Student: The target is a bacterial ABM domain-containing protein: MIVVYAKSIVPEKNIDKYLEIAKKLAEETRKEKGNIFYEMVQDKNNRSVLAFIEKWENMEVLDKHMKTPHFTTFVPQLNELREGESELVIHEVLF

The starting design is an 87-residue minibinder: MPSIVELLQRLRAALRAEDEEAVAREEEAIARLYRREGGSDEDAEDQIIEFKLAFMMPGNDERQMERRIRKLERKFERLVRRARRSQ

Structure prediction before any mutation:
């Protein structure tokens, strides 16, 4: 069981569009076999810091997620709306 | 024998070129390196999946990919040291 934290820096002008697309991605992602949860979070002290927090049964399910139509359709659109460095950390759930 | 860094760089190039045969070739080469050094097929698969996910996030951000390659190199080196202590 794994937890993914995927942070992006999104300029103020793009936040609304980013969230619109991210919501569509999340709605489809939650239907996937092996997705336990999929949430968009925002830093309470910096509105431009947005992150996906995700929980998946295993790495194989995560690999399948990257091949889905909603991933290949929406993730490139999200990438166009963000700037600066992103962060990606994959965690093993210990308890 | 190519290093894990060289293989990850070849995998990145194959992904950028959208060359499915090259991607499969470099993934198998990584798995072979892991097996040789005492790692499992699962260790190799996990690292490949993490790398592919990171490749898709930053678009063309070469600096982030370089940091990811170095992170994965350190994970690989820890595996090798652990395997050698068990021999």
């Amino acid at each position: 069981m794994i937890v993914v934290y995927a942070k992006s820096i999104v300029p103020e002008k793009n936040i609304d569009k980013y969230l619109e697309i991210a919501k569509k991605l999340a709605e489809e992602t939650r239907k996937e076999k092996g997705n336990i949860f999929y949430e968009m979070v925002q830093d309470k002290n910096n509105r431009s810091v947005l992150a996906f927090i995700e929980k998946w049964e295993n790495m194989e399910v995560l690999d399948k997620h990257m091949k889905t139509p909603h991933f290949t359709t929406f993730v490139p659109q999200l990438n166009e709306l963000r700037e600066g460095e992103s962060e990606l950390v994959i965690h093993e759930v210990l308890f | 024998m190519p290093s894990i860094v060289e293989l990850l760089q070849r995998l990145r190039a194959a992904l950028r070129a959208e060359d499915e045969e090259a991607v499969a070739r470099e993934e198998e080469a990584i798995a072979r390196l892991y097996r040789r050094e005492g790692g499992s097929d699962e260790d190799a698969e996990d690292q490949i999946i993490e790398f592919k996910l990171a490749f898709m996030m930053p678009g063309n951000d070469e600096r982030q990919m370089e940091r990811r390659i170095r992170k994965l190199e350190r994970k690989f080196e820890r595996l090798v040291r652990r395997a050698r202590r068990s021999q």

Where do they meet?

Tutor: Binder helix 3 lies across target helix residues M59, L62, M66 and F71 and strand residues A6, L88 and I90. Binder helix 4 makes polar contacts with target E85, S86 and L88. Every structure and binding effect here is computed, and none is measured.

Student: With that as the template, the best design so far, what does L53R/D61Y/R67E do?

Tutor: Computed binding goes down sharply, and no reliable pose emerges. Binder L53 sits among target L62, M66, F71 and L88, probably a poor home for a charge. R67E also reverses a charge paired with target E85, so the blame may be shared.

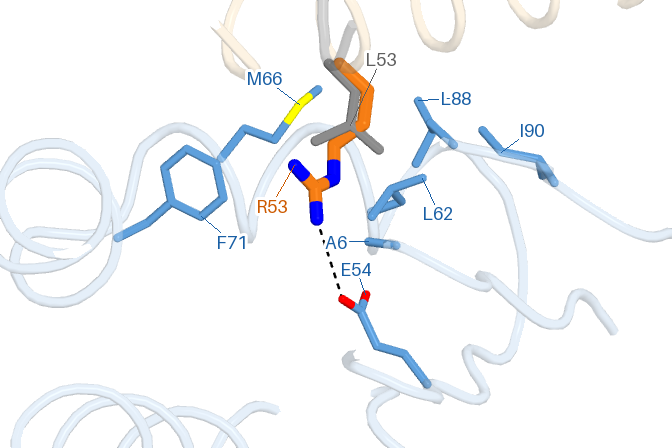
L53R is shown with the old side chain gray, the new one orange, and target residues including L62, M66 and F71 blue. Throughout, dashed lines are the polar contacts of just the one model drawn; the text follows the consensus of the predictions, so the two can differ.

Student: What about I49Y/L53F/K71Y?

Tutor: It ranks far worse, with no dependable placement. In the template, binder I49 rests against target M59 and D63, while binder K71 has no steady partner. A new ring may crowd the interface, but this variant cannot say which.

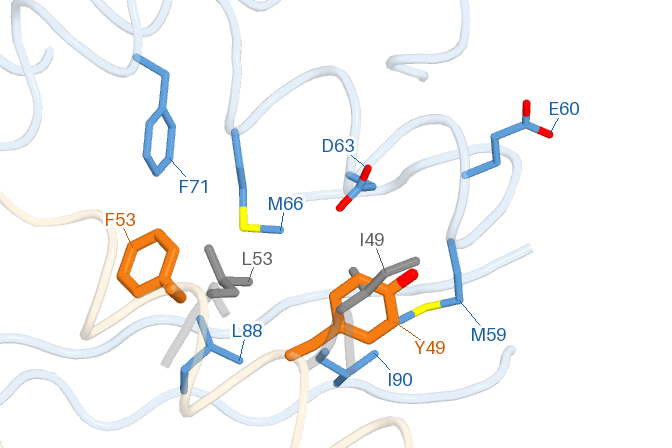
L53F and I49Y appear near target M59, D63, M66 and F71.

Student: And I49V/A54I/M57L?

Tutor: Predicted binding is weaker. Binder V49 keeps its neighbors and adds target L62, and position 54 still only grazes target L88. The likelier cost is at 57, where leucine loses methionine's contact with target A6 and the backbone hydrogen bonds to target N79 and R82.

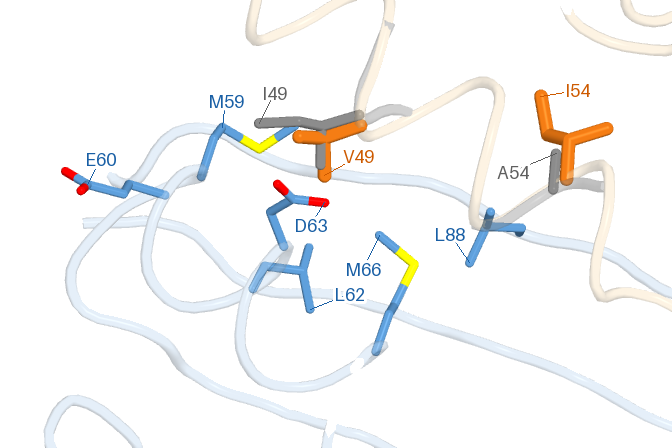
I49V and A54I are drawn with target M59, L62, D63 and L88.

Student: How does I49R/M57E/P58L fare?

Tutor: It is expected to be a much weaker binder. Its pose is uncertain, but charges replace two nonpolar side chains that lie against the target, and stripping water from those charges is plausibly costly.

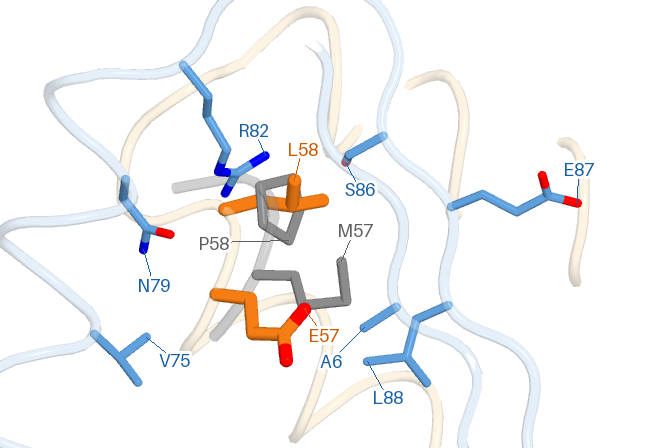
M57E and P58L are shown beside target A6, N79, R82 and L88.

Student: What happens with I49M/E50I/R68L?

Tutor: Computed binding drops steeply, leaving no trustworthy pose. In the template, binder E50 leans on target I90, and binder R68 donates a hydrogen bond to the backbone of target L88. A leucine side chain cannot do that, though any of these substitutions could contribute.

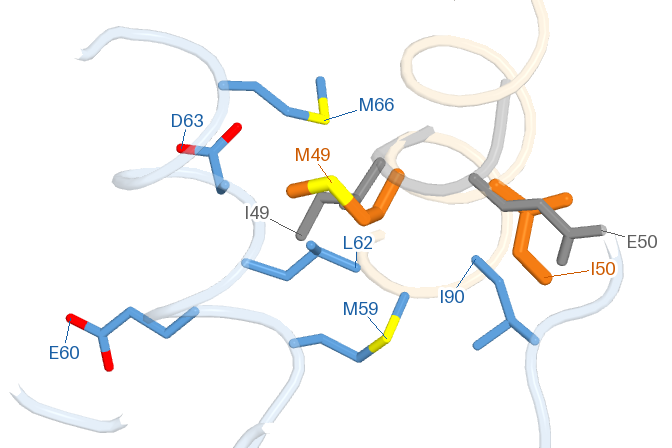
I49M and E50I appear with target M59, D63 and I90.

Student: And E50R/L53N?

Tutor: This variant ranks far worse and cannot be placed with confidence. Asparagine puts a polar amide where binder L53 meets a hydrophobic patch, a likely penalty that cannot be separated from the charge reversal at 50.

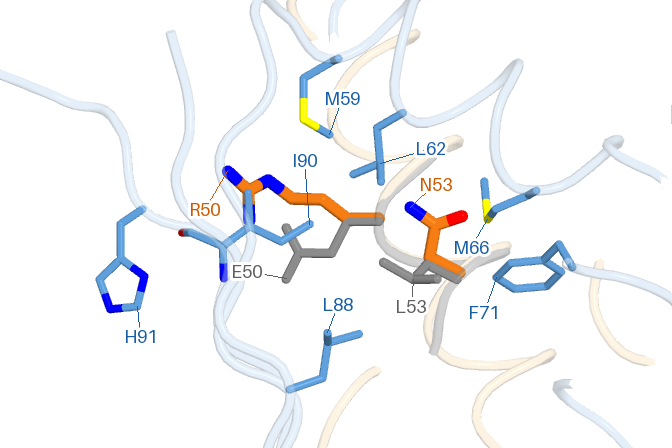
L53N and E50R are overlaid on the template's pose near target L62, M66, F71 and I90.

Student: What does L53F/P58W give?

Tutor: Predicted binding is stronger, and this becomes the template. Binder F53 keeps leucine's partners and also reaches target V4. Where proline only brushes the target, W58 lies against its R82, S86, E87 and L88 and hydrogen bonds to S86. Both rings seem to fill spare room. Phenylalanine at 53 can evidently fit, which shifts suspicion in I49Y/L53F/K71Y toward the tyrosines.

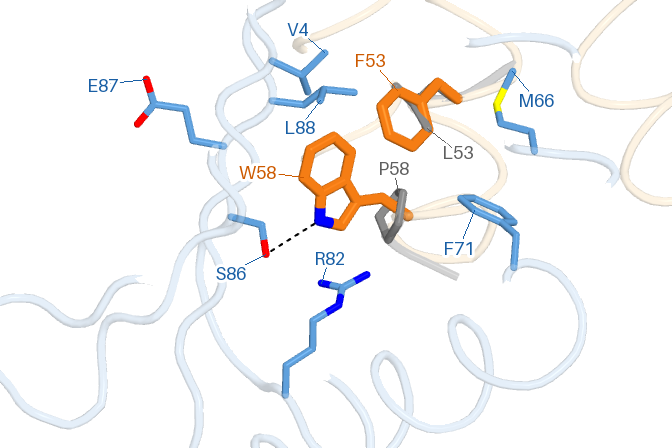
L53F and P58W are shown with target V4, F71, R82, S86 and L88.

Student: How about F53E/Q64N?

Tutor: Computed binding goes far down. Binder E53 loses contact with target V4 and F71 and brings a negative charge close to target E54, probably the main cost. Position 64 makes only glancing contact either way.

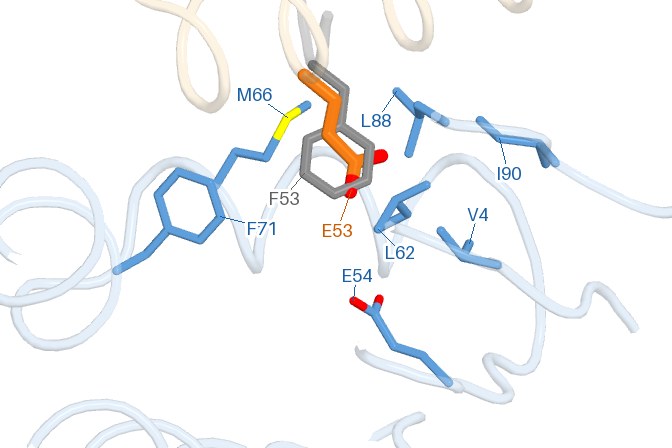
F53E appears among target V4, E54, L62 and F71.

Student: And M56K/W58F/Q64L?

Tutor: It ranks far better and takes over as the template. Binder K56 keeps target F71 and adds M66, presumably through its hydrocarbon stem. F58 gives up tryptophan's hydrogen bond but reaches target A6, and L64 settles against target S86 and E87. Binder loop residues N60 and D61 also gain hydrogen bonds to target R82 and S86, respectively. The fit seems closer overall, with no single substitution earning the credit.

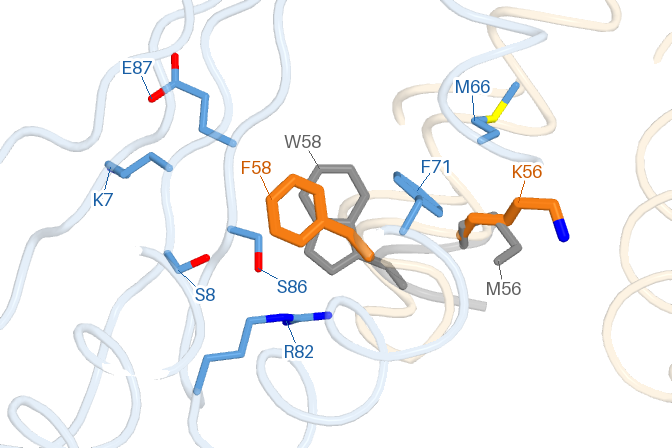
W58F and M56K are drawn with target M66, F71, R82 and S86.

Student: What comes of F53Y/D61S/R68G?

Tutor: The variant is expected to be a weaker binder. Y53 keeps most of the packing and hydrogen bonds to target E54, but loses target V4. S61 and G68 forfeit hydrogen bonds to target S86 and L88, and these losses may outweigh the gain.

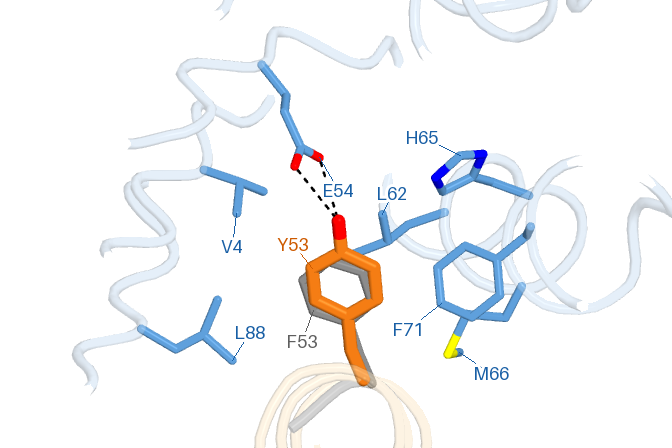
F53Y is shown near target V4, E54, M66 and F71.

Student: What about E50L/F58K?

Tutor: Predicted binding is much weaker, although binder L50 adds contact with target M59. K58 finds hydrogen bonds to target K7 and S8, but loses the ring's contacts with target A6 and L88 and sits near the positive target R82. Lost packing and repulsion probably dominate.

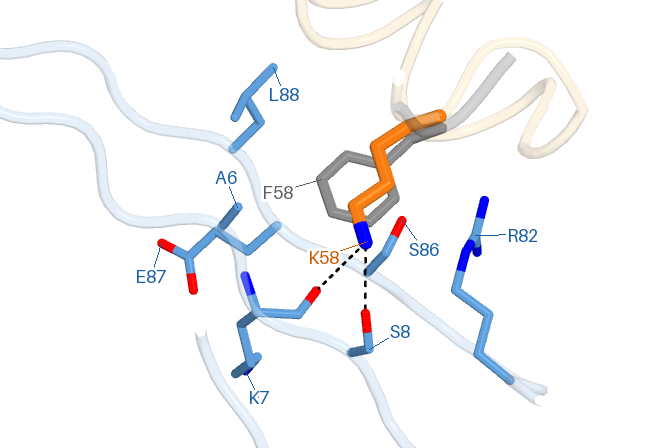
F58K appears beside target A6, K7, S8 and R82.

Student: And V23I/Q47T/R68Q?

Tutor: Computed binding goes up, making this the template. Binder positions 23 and 47 have no steady target contact before or after. Q68 loses arginine's hydrogen bond to the backbone of target L88, and binder K71 picks it up. That exchange does not clearly explain the gain.

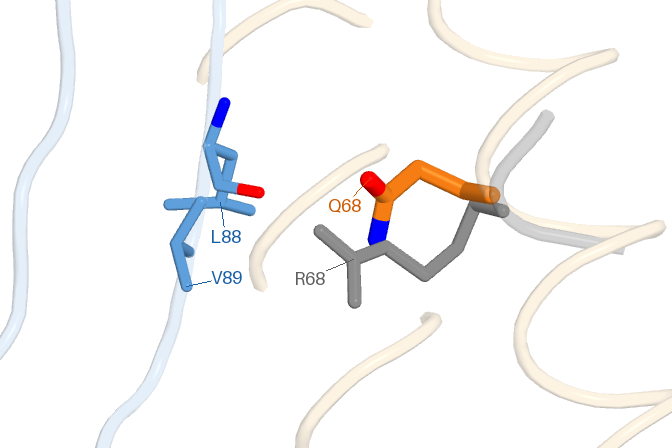
R68Q is drawn with target L88 and V89.

Student: How does D46Y/I49W/K71L do?

Tutor: It ranks far worse. Binder Y46 still meets target M59, and W49 trades target D63 for L62 and I90. However, binder F53 loses target F71, and binder L71 cannot make lysine's bond to target L88. That missing bond, or bulk that unseats helix 3, could be responsible.

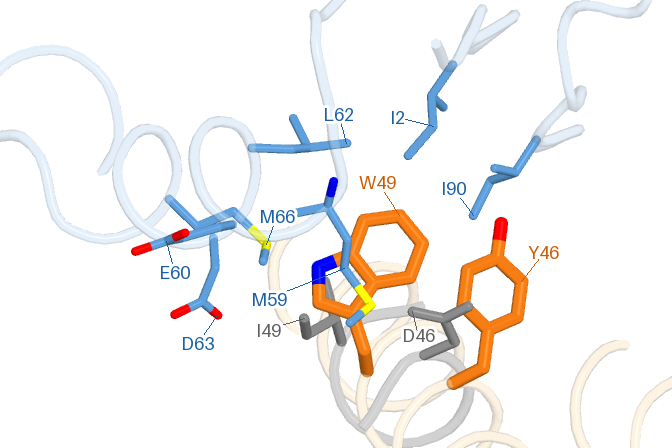
I49W and D46Y are shown with target M59, L62, D63 and I90.

Student: What does E45R/K56A/R85A change?

Tutor: Predicted binding is about the same, so the template stays. E45R removes a like-charge pairing with target D63, while binder A56 keeps target F71 but loses M66. Binder position 85 has no steady contact. The effects may be small or may cancel.

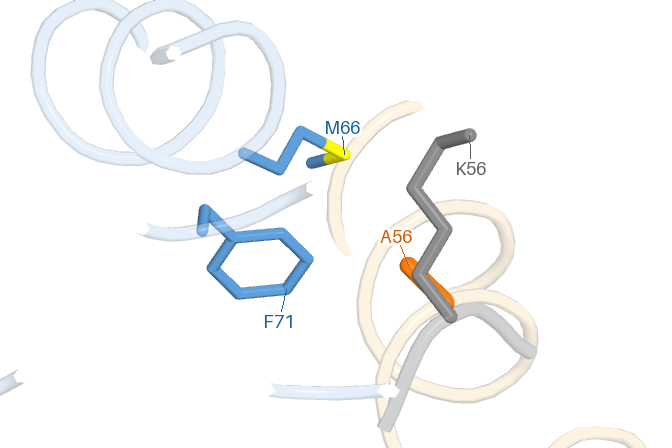
K56A appears next to target M66 and F71.

Student: And K52Y/K56G/L64N?

Tutor: Computed binding falls a long way. Binder Y52 still touches target M66, and N64 hydrogen bonds to target S86 but loses E87. G56 gives up the packing against target M66 and F71, and binder M57 and F58 lose target V75 and A6, respectively. Glycine may loosen this end of the helix, though its effect is not isolated.

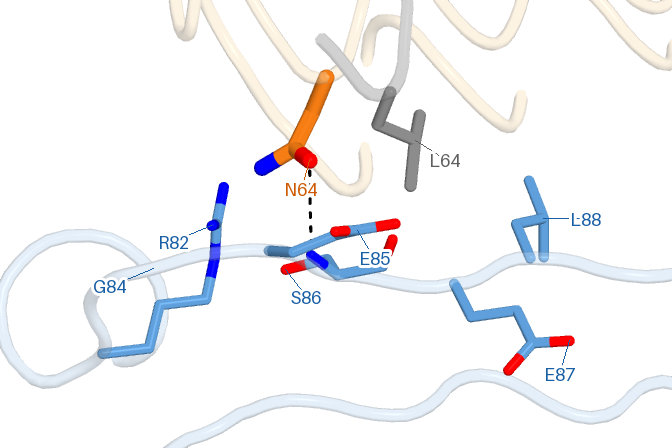
L64N is shown alongside target E85, S86 and E87.

Student: What about I49H/K56L/N60D?

Tutor: A much weaker binder is predicted. L56 retains lysine's partners and H49 adds target E60, but binder D60 loses the hydrogen bond to target R82. Binder D46 and K52 also come away from target M59 and M66, suggesting that helix 3 sits differently.

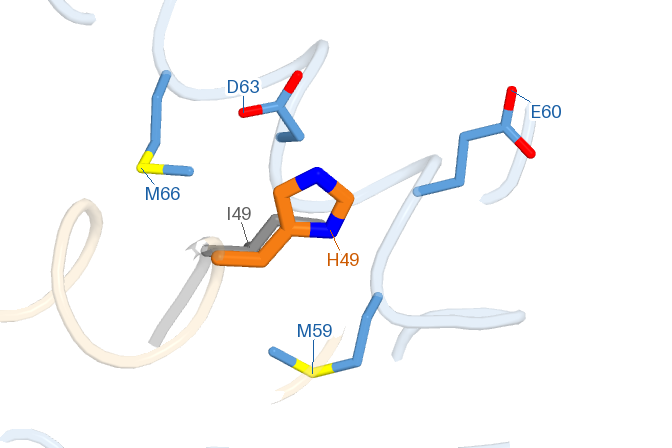
I49H is drawn with target M59, E60 and D63.

Student: And A54K/R67V?

Tutor: It ranks worse, even though binder K54 now rests on target L88. V67 loses arginine's salt bridge to target E85 and its hydrogen bond to the backbone of target S86, and binder K71 loses its bond to target L88. Those polar losses are the likely cause.

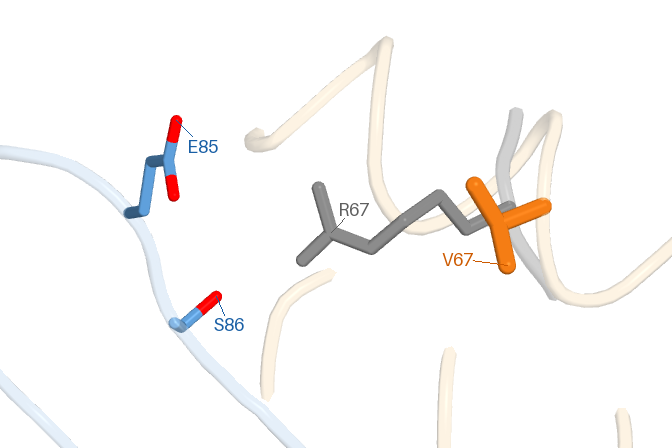
R67V appears with target E85 and S86.

Student: Which design is best overall?

Tutor: The template carrying V23I/Q47T/L53F/M56K/P58F/Q64L/R68Q, which ranks far better than the start and has a confidently predicted interface. Its sequence is: MPSIVELLQRLRAALRAEDEEAIAREEEAIARLYRREGGSDEDAEDTIIEFKFAFKMFGNDERLMERQIRKLERKFERLVRRARRSQ

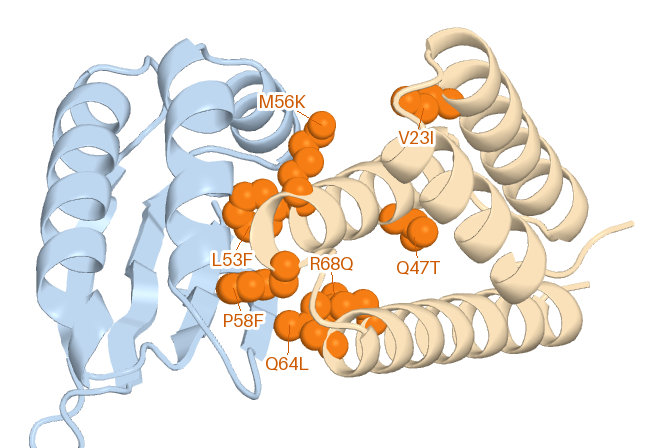
The whole final complex shows the target pale blue and the binder pale orange, with side chains that differ from the start as orange spheres.

Student: So what does this target want from a binder?

Tutor: The predictions favor a hydrophobic center on helix 3: phenylalanine at 53 against target V4, L62, M66, F71 and L88, methionine at 57 against target F71 and V75, and phenylalanine at 58 between target A6, R82, S86 and L88. They also favor keeping isoleucine at 49, since every variant replacing it ranks worse, though always alongside other substitutions. Binder position 56 appears to accept lysine or alanine.

Around that center, they favor leucine at 64 and polar side chains matched to the target's loop and strand: binder N60 for target R82, D61 for S86, R67 for E85, and a donor such as K71 for the backbone of target L88. They disfavor charges at binder positions 53, 57 and 58, especially an acid near target E54 or a base near target R82. Variants with rings at 49, glycine at 56 or missing polar anchors also rank worse, although these lessons are inferred from substitutions made in combination.